The starting design is a nanobody modelled against acylphosphatase. It lays its CDRs across a target helix and reaches the neighbouring strand and loop. All structures and binding outcomes here are computational predictions, not experimental measurements.

Target: MEKAWAHLFIKGRVQGVFFRAFTRNVAVKLGLNGWVKNLYDGSVEAVFEGDKELIGQAIEHCRMGPPGAYVDDIEVTWEGYSGRERGFEVRY

Starting nanobody: QVQLVESGGGSVQAGGSLRLSCAASGSTSGIRIMGWYRQAPGKQRELVAAITRDGFINYADFVKGRFTISRDNAKNTVYLQMNSLKPEDTAVYYCKAVALSSGNPYKFTDYWGQGTQVTVSS

Predicted starting complex, target first:
Amino acid sequence: MEKAWAHLFIKGRVQGVFFRAFTRNVAVKLGLNGWVKNLYDGSVEAVFEGDKELIGQAIEHCRMGPPGAYVDDIEVTWEGYSGRERGFEVRY
Amino acid sequence: QVQLVESGGGSVQAGGSLRLSCAASGSTSGIRIMGWYRQAPGKQRELVAAITRDGFINYADFVKGRFTISRDNAKNTVYLQMNSLKPEDTAVYYCKAVALSSGNPYKFTDYWGQGTQVTVSS
Repeated sequence: MEKAWAHLFIKGRVQGVFFRAFTRNVAVKLGLNGWVKNLYDGSVEAVFEGDKELIGQAIEHCRMGPPGAYVDDIEVTWEGYSGRERGFEVRY
Repeated sequence: QVQLVESGGGSVQAGGSLRLSCAASGSTSGIRIMGWYRQAPGKQRELVAAITRDGFINYADFVKGRFTISRDNAKNTVYLQMNSLKPEDTAVYYCKAVALSSGNPYKFTDYWGQGTQVTVSS
């Protein structure tokens, strides 16, 4: 019902553990648009756009992470829905 | 504001089973993830298993189907059934809860139990 856009910075042992593929799979299952990429400081950056409750679920999945990951923290910034995201992509 | 109480630890011979329980109390409405970590002497604390409120489960690779995590959301309790225990499973097992902070809908706070000793003898 309510749609939103959320911007995440995911901190911890989160690179080299298939985090980006995991994040895309979560987004696809939940019908969310956006993207995910690795940052040079070792963190993962992601955007989810779509149903606000489903974005909340995606953030919870990311907080747990895939096997092998150890997530220390997620910084989240919320904005209003604009519809600018198309599909979900892994960025490099 | 969240308290976690572990039970079910103890000593068992290799090949045996134990069931750990962790009950959450206090401000529990914001709990989103519960799970188990372990720490053996001289090693870093490592994930064993975690479960989300909607039932998604993450197991460490070393579990290899020997352990099963489950959750009773109504009781705010998480369980770890440990079968086919090995001496290398000897560690302090800690319950963890990840909760949404009051007043900040997307900030997470980690809560830890005091730990319960699991000892597996040859």

Residues are numbered sequentially along each chain, with no antibody scheme. The binder's I33, A50, T52 and N58 gather around target M64, while its I33, V98 and F108 lie against target R63. Binder R32 and D110 form salt bridges with target E60 and R63, respectively. Mutations always refer to the binder, and each mutant is built on and compared with the best design so far.

I33M/D54N/N58L is expected to be a much weaker binder. The model cannot place it reliably, so only the old contacts offer clues. In CDR2, N58 hydrogen-bonds to the backbone of target G65, which leucine's side chain cannot do, but the changes to I33 and the peripheral D54 may matter too.

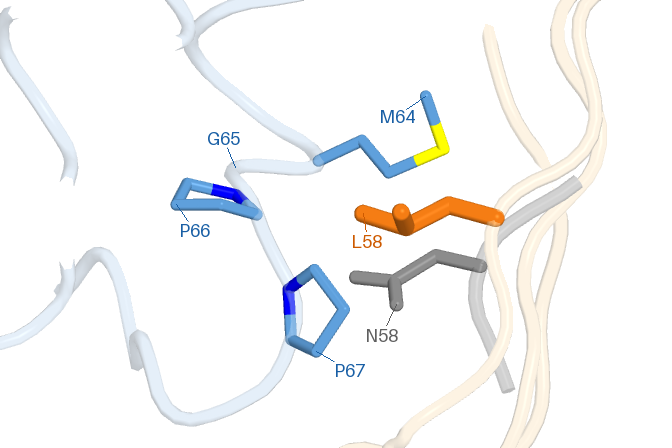
N58L beside target M64, G65, P66 and P67, with the old side chain gray, the new one orange and the target blue. In every panel, a dashed line is a polar contact in that particular model; the discussion ignores those that don't recur across predictions.

R32K/R53K/D54S is inferior by the score and has no dependable pose. Lysine keeps the charge that R32, in CDR1, offers target E60, though with different reach and geometry. R53 has no lasting contact and D54 only grazes target Q57 and H61, so the cause is unclear.

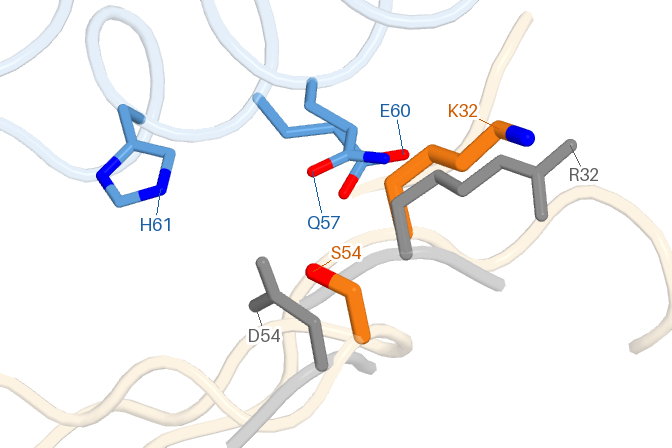
R32K and D54S with target Q57, E60 and H61.

F108Q is far less likely to bind, by the model. This CDR3 phenylalanine rests on target I59 and R63, and with glutamine the docking becomes uncertain. The lone change suggests that a nonpolar ring suits this spot better than an amide.

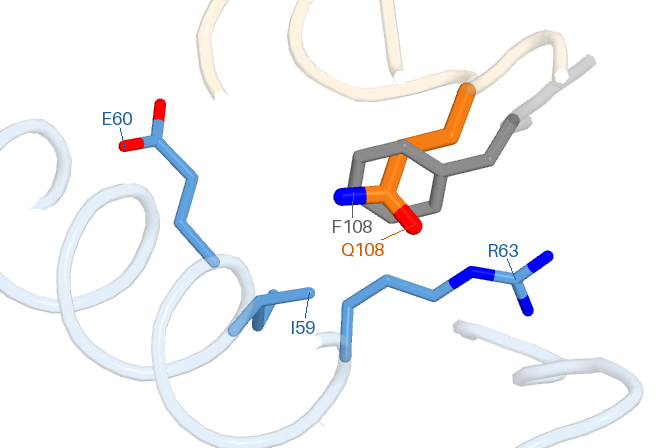
F108Q with target I59, E60 and R63.

By the score, R32K/D54P/Y59K is greatly inferior, and its placement is unresolved. It alters the partner of target E60, puts a backbone-restricting proline in CDR2 and removes a tyrosine that brushes target P67. Any of these could contribute.

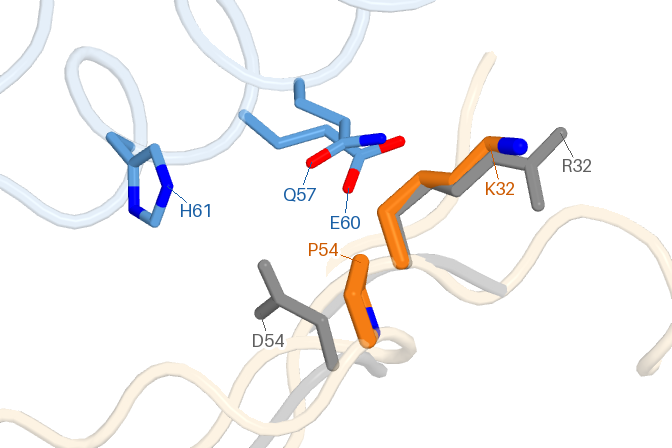
R32K and D54P near target Q57, E60 and H61.

The model makes N58G/V98T/Y106I less likely to bind. G58 gives up the hydrogen bond to target G65 and hardly reaches target M64, which binder I33 and T52 also let go. T98 only skims target R63, where valine packed. In CDR3, I106 keeps target V76 and adds a backbone hydrogen bond to it, but loses target W78. Other gains along that strand apparently cannot offset the looser hold on the helix.

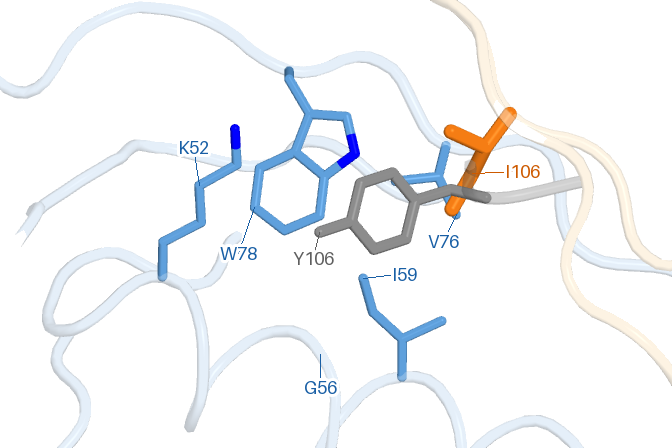
Y106I among target K52, G56, I59, V76 and W78.

A much weaker binder is expected from R32N/I33V/Y59W, which finds no convincing orientation. Asparagine cannot form the salt bridge to target E60, valine offers less surface to target R63 and M64, and tryptophan adds bulk near target P67. Their effects cannot be separated.

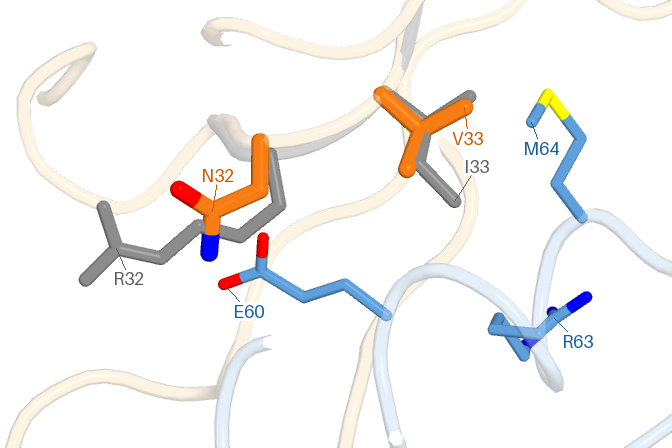
I33V and R32N laid onto the earlier design's pose, with target E60, R63 and M64.

F56V/N58V/K96W is also far inferior by the score, with no reliable pose. Tryptophan removes the positive charge that K96 holds close to target R63, which might seem helpful. However, it brings considerable bulk, and the valines remove both the ring on target H61 and the amide bonded to target G65.

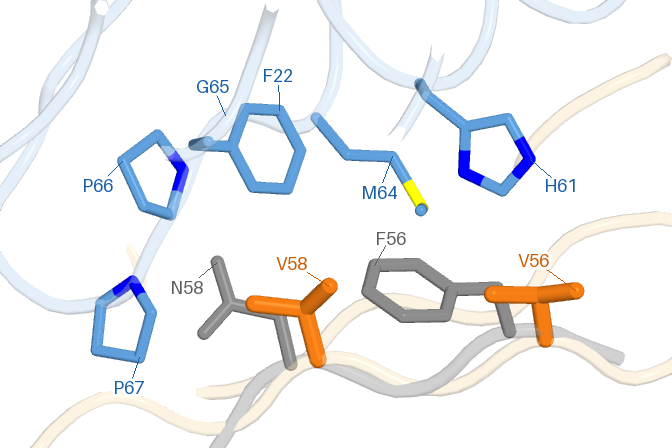
N58V and F56V with target F22, H61, M64, G65, P66 and P67.

I33R/R53Y/F56N is much less likely to bind, by the model, and cannot be docked with confidence. It puts a positive charge where isoleucine lies against target R63 and M64, plausibly a poor match. It also replaces the ring on target H61 and the uncommitted R53, so blame is uncertain.

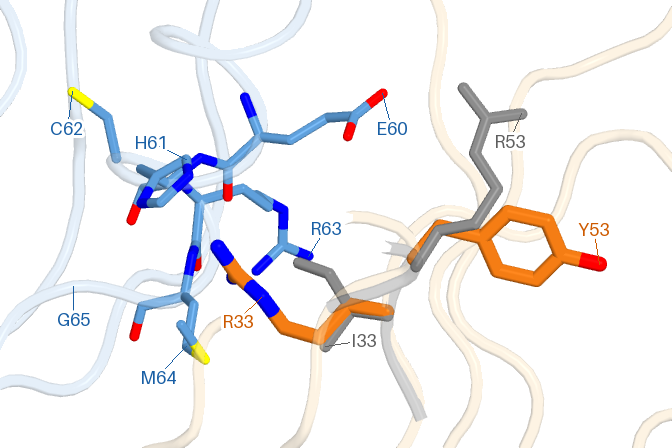
I33R and R53Y laid onto the earlier design's pose, beside target residues E60 through G65.

For R32I/A50V/D110F, the expectation is a far weaker binder, again without a settled pose. Nonpolar side chains replace the partners of target E60 and R63, and valine may crowd the place where A50 meets target M64.

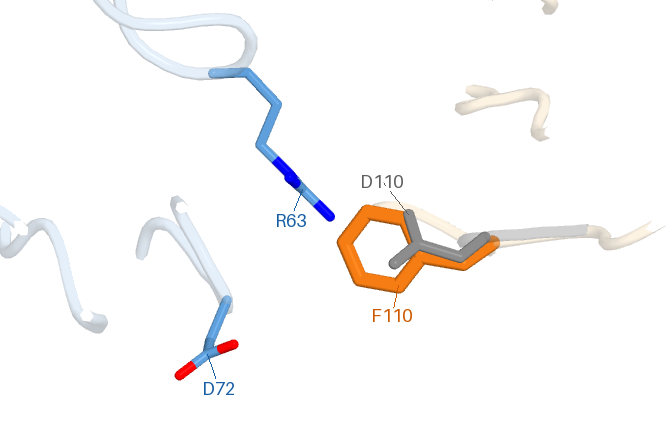
D110F laid onto the earlier design's pose, with target R63 and D72.

R53G/N58D/F108W comes out far inferior by the score, and its interface is undefined. Glycine may loosen CDR2, aspartate lacks asparagine's hydrogen-bond donor beside target G65, and tryptophan may be too large against target I59 and R63.

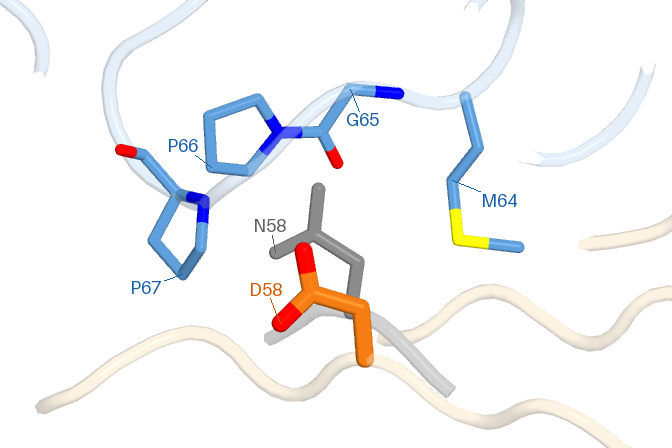
N58D with target M64, G65, P66 and P67.

R32Y/F56Y/Y106F is far less likely to bind, by the model. A bulky ring replaces the arginine at target E60, a hydroxyl is added near target H61, and another is removed near target V76 and W78. Without a trustworthy pose, the contacts cannot say which matters.

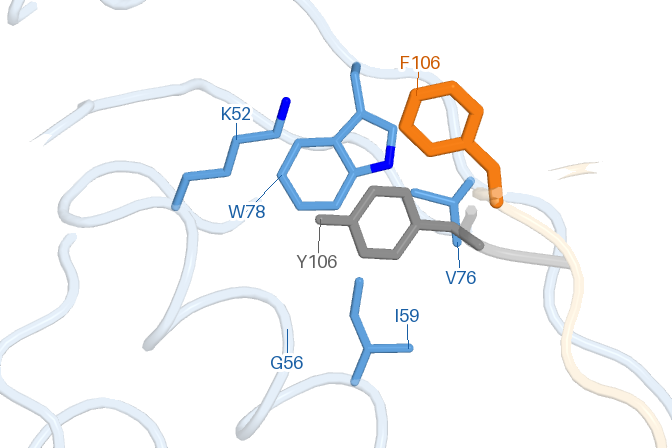
Y106F with target K52, G56, I59, V76 and W78.

R32S/D54Y/Y106F is expected to be a much stronger binder and becomes the best design so far. S32 trades the salt bridge to target E60 for a hydrogen bond, and binder R53 takes up the salt bridge. Where aspartate made only glancing contact, Y54 packs against target Q57, E60 and H61 and hydrogen-bonds to E60. F106 adds target G56 and I59 to V76 and W78, while binder F56 gains target K29.

Removing an acid near target E60 and covering more of the helix plausibly both help. Y106F also appears in the preceding mutant, so it does not guarantee a gain. The original arginine at 32 is evidently dispensable in this combination.

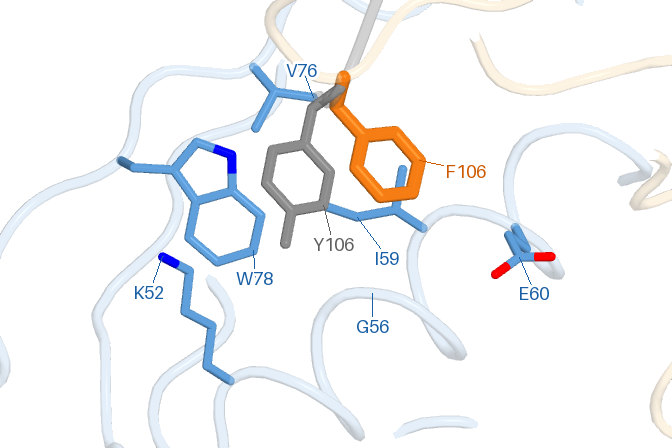
Y106F with target K52, G56, I59, E60, V76 and W78.

On this new background, F108K is greatly inferior by the score and loses a defined pose. The ring now covers target I59, E60 and R63. Lysine could in principle pair with the glutamate, but its poor showing, like glutamine's, suggests that nonpolar packing matters more here.

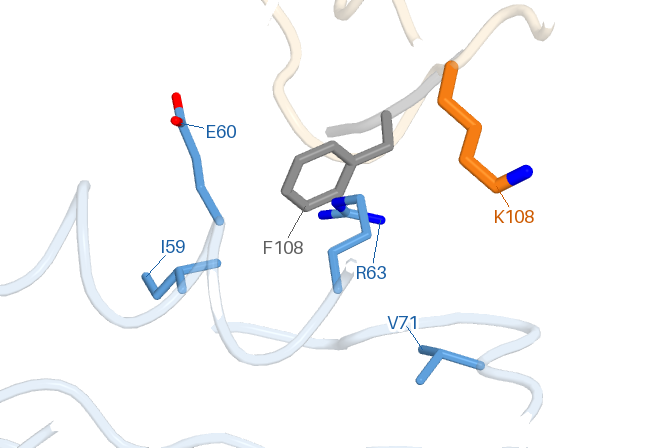
F108K with target I59, E60, R63 and V71.

F56I is expected to be a far weaker binder, with no secure placement. The CDR2 phenylalanine spans target K29 and H61. Isoleucine is also hydrophobic, so the ring's reach and flat shape are probably what count.

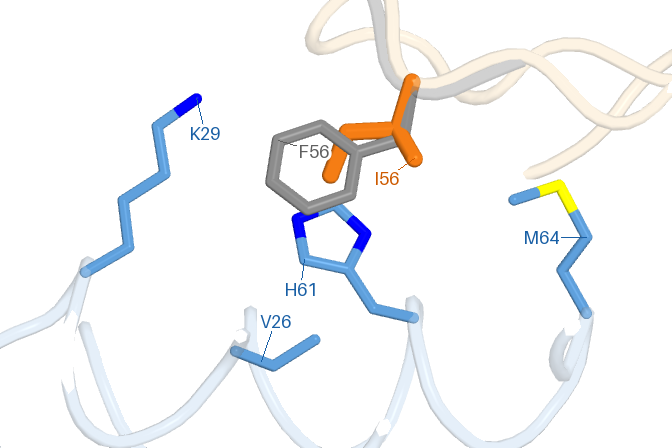
F56I laid onto the earlier design's pose, with target V26, K29, H61 and M64.

By the model, I33F/T52F/F106L is much less likely to bind. F33 keeps target R63 and M64, and F52 adds target E60, but the smaller L106 loses target G56 and W78. Binder Y54 shifts its hydrogen bond from target E60 to H61, and binder F56 leaves target K29. The added rings may be pushing their neighbours out of place.

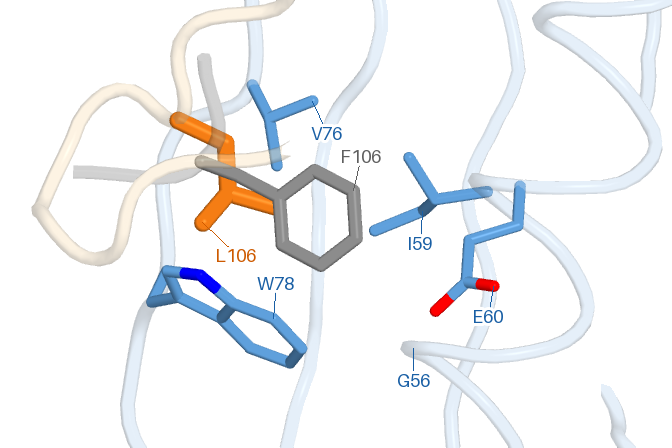
F106L with target G56, I59, E60, V76 and W78.

N58E/S102A/N104K is superior by the score and is carried forward. E58 gives up target G65, P66 and P67 but keeps M64, reaches F22 and hydrogen-bonds to H61. Binder F56 gains target L30, although some packing on target H61 and I59 is lost elsewhere. Glutamate's length may allow a polar contact unavailable to aspartate or the nonpolar replacements. A102 and K104, in CDR3, make no persistent target contact, but may still contribute.

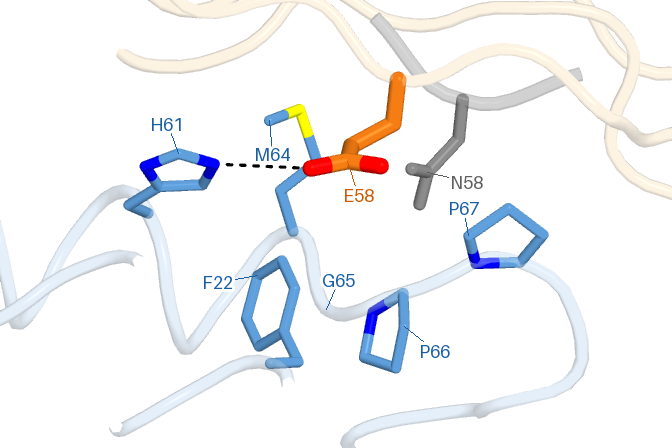
N58E with target F22, H61, M64, G65, P66 and P67.

S101I is more likely to bind, by the model, and is kept. Neither side chain at this CDR3 position holds a steady target contact, so direct packing does not explain the gain. Binder K107 acquires a hydrogen bond to the backbone of target I74, perhaps because isoleucine influences the loop's shape.

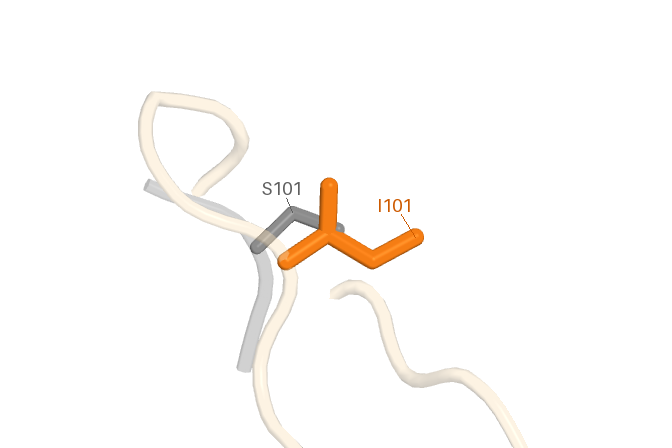
S101I, with no target residue close enough to be drawn.

The best design overall is R32S/D54Y/N58E/S101I/S102A/N104K/Y106F. It has a confidently modelled interface and is expected to be a much stronger binder than the starting design.

Final nanobody: QVQLVESGGGSVQAGGSLRLSCAASGSTSGISIMGWYRQAPGKQRELVAAITRYGFIEYADFVKGRFTISRDNAKNTVYLQMNSLKPEDTAVYYCKAVALIAGKPFKFTDYWGQGTQVTVSS

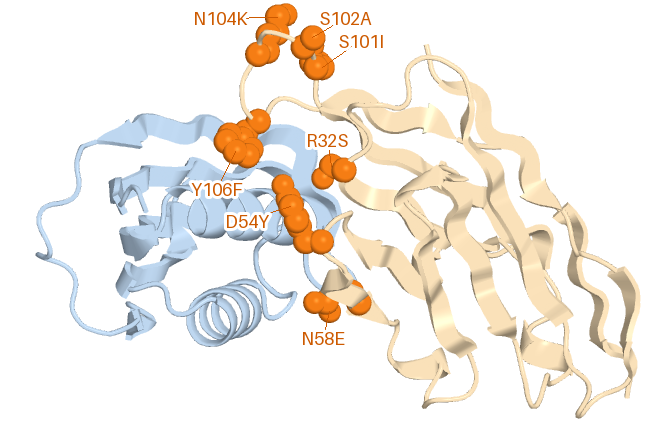
The final complex, with the target pale blue, the binder pale orange and side chains that differ from the start as orange spheres.

The predictions favor aromatic cover along the target helix. The clearest cases, each tested alone, are binder F108 over target E60 and R63, and binder F56 against target K29, L30 and H61. Support from combined mutations adds binder F106 against target G56, I59 and W78, and binder Y54 against target Q57 and E60.

Around those rings, the predictions favor complementary polar groups: binder S32, R53 and Y54 meet target E60, D110 meets target R63, E58 meets target H61, and K107 meets target D73 and I74. Target M64 sits among the binder's modestly sized I33, A50 and T52, and isoleucine is preferred to serine at binder position 101, apparently indirectly. The changes to avoid are polar replacements at 108, loss of the ring at 56 and, less certainly, extra bulk around target M64 or an aliphatic side chain at 106.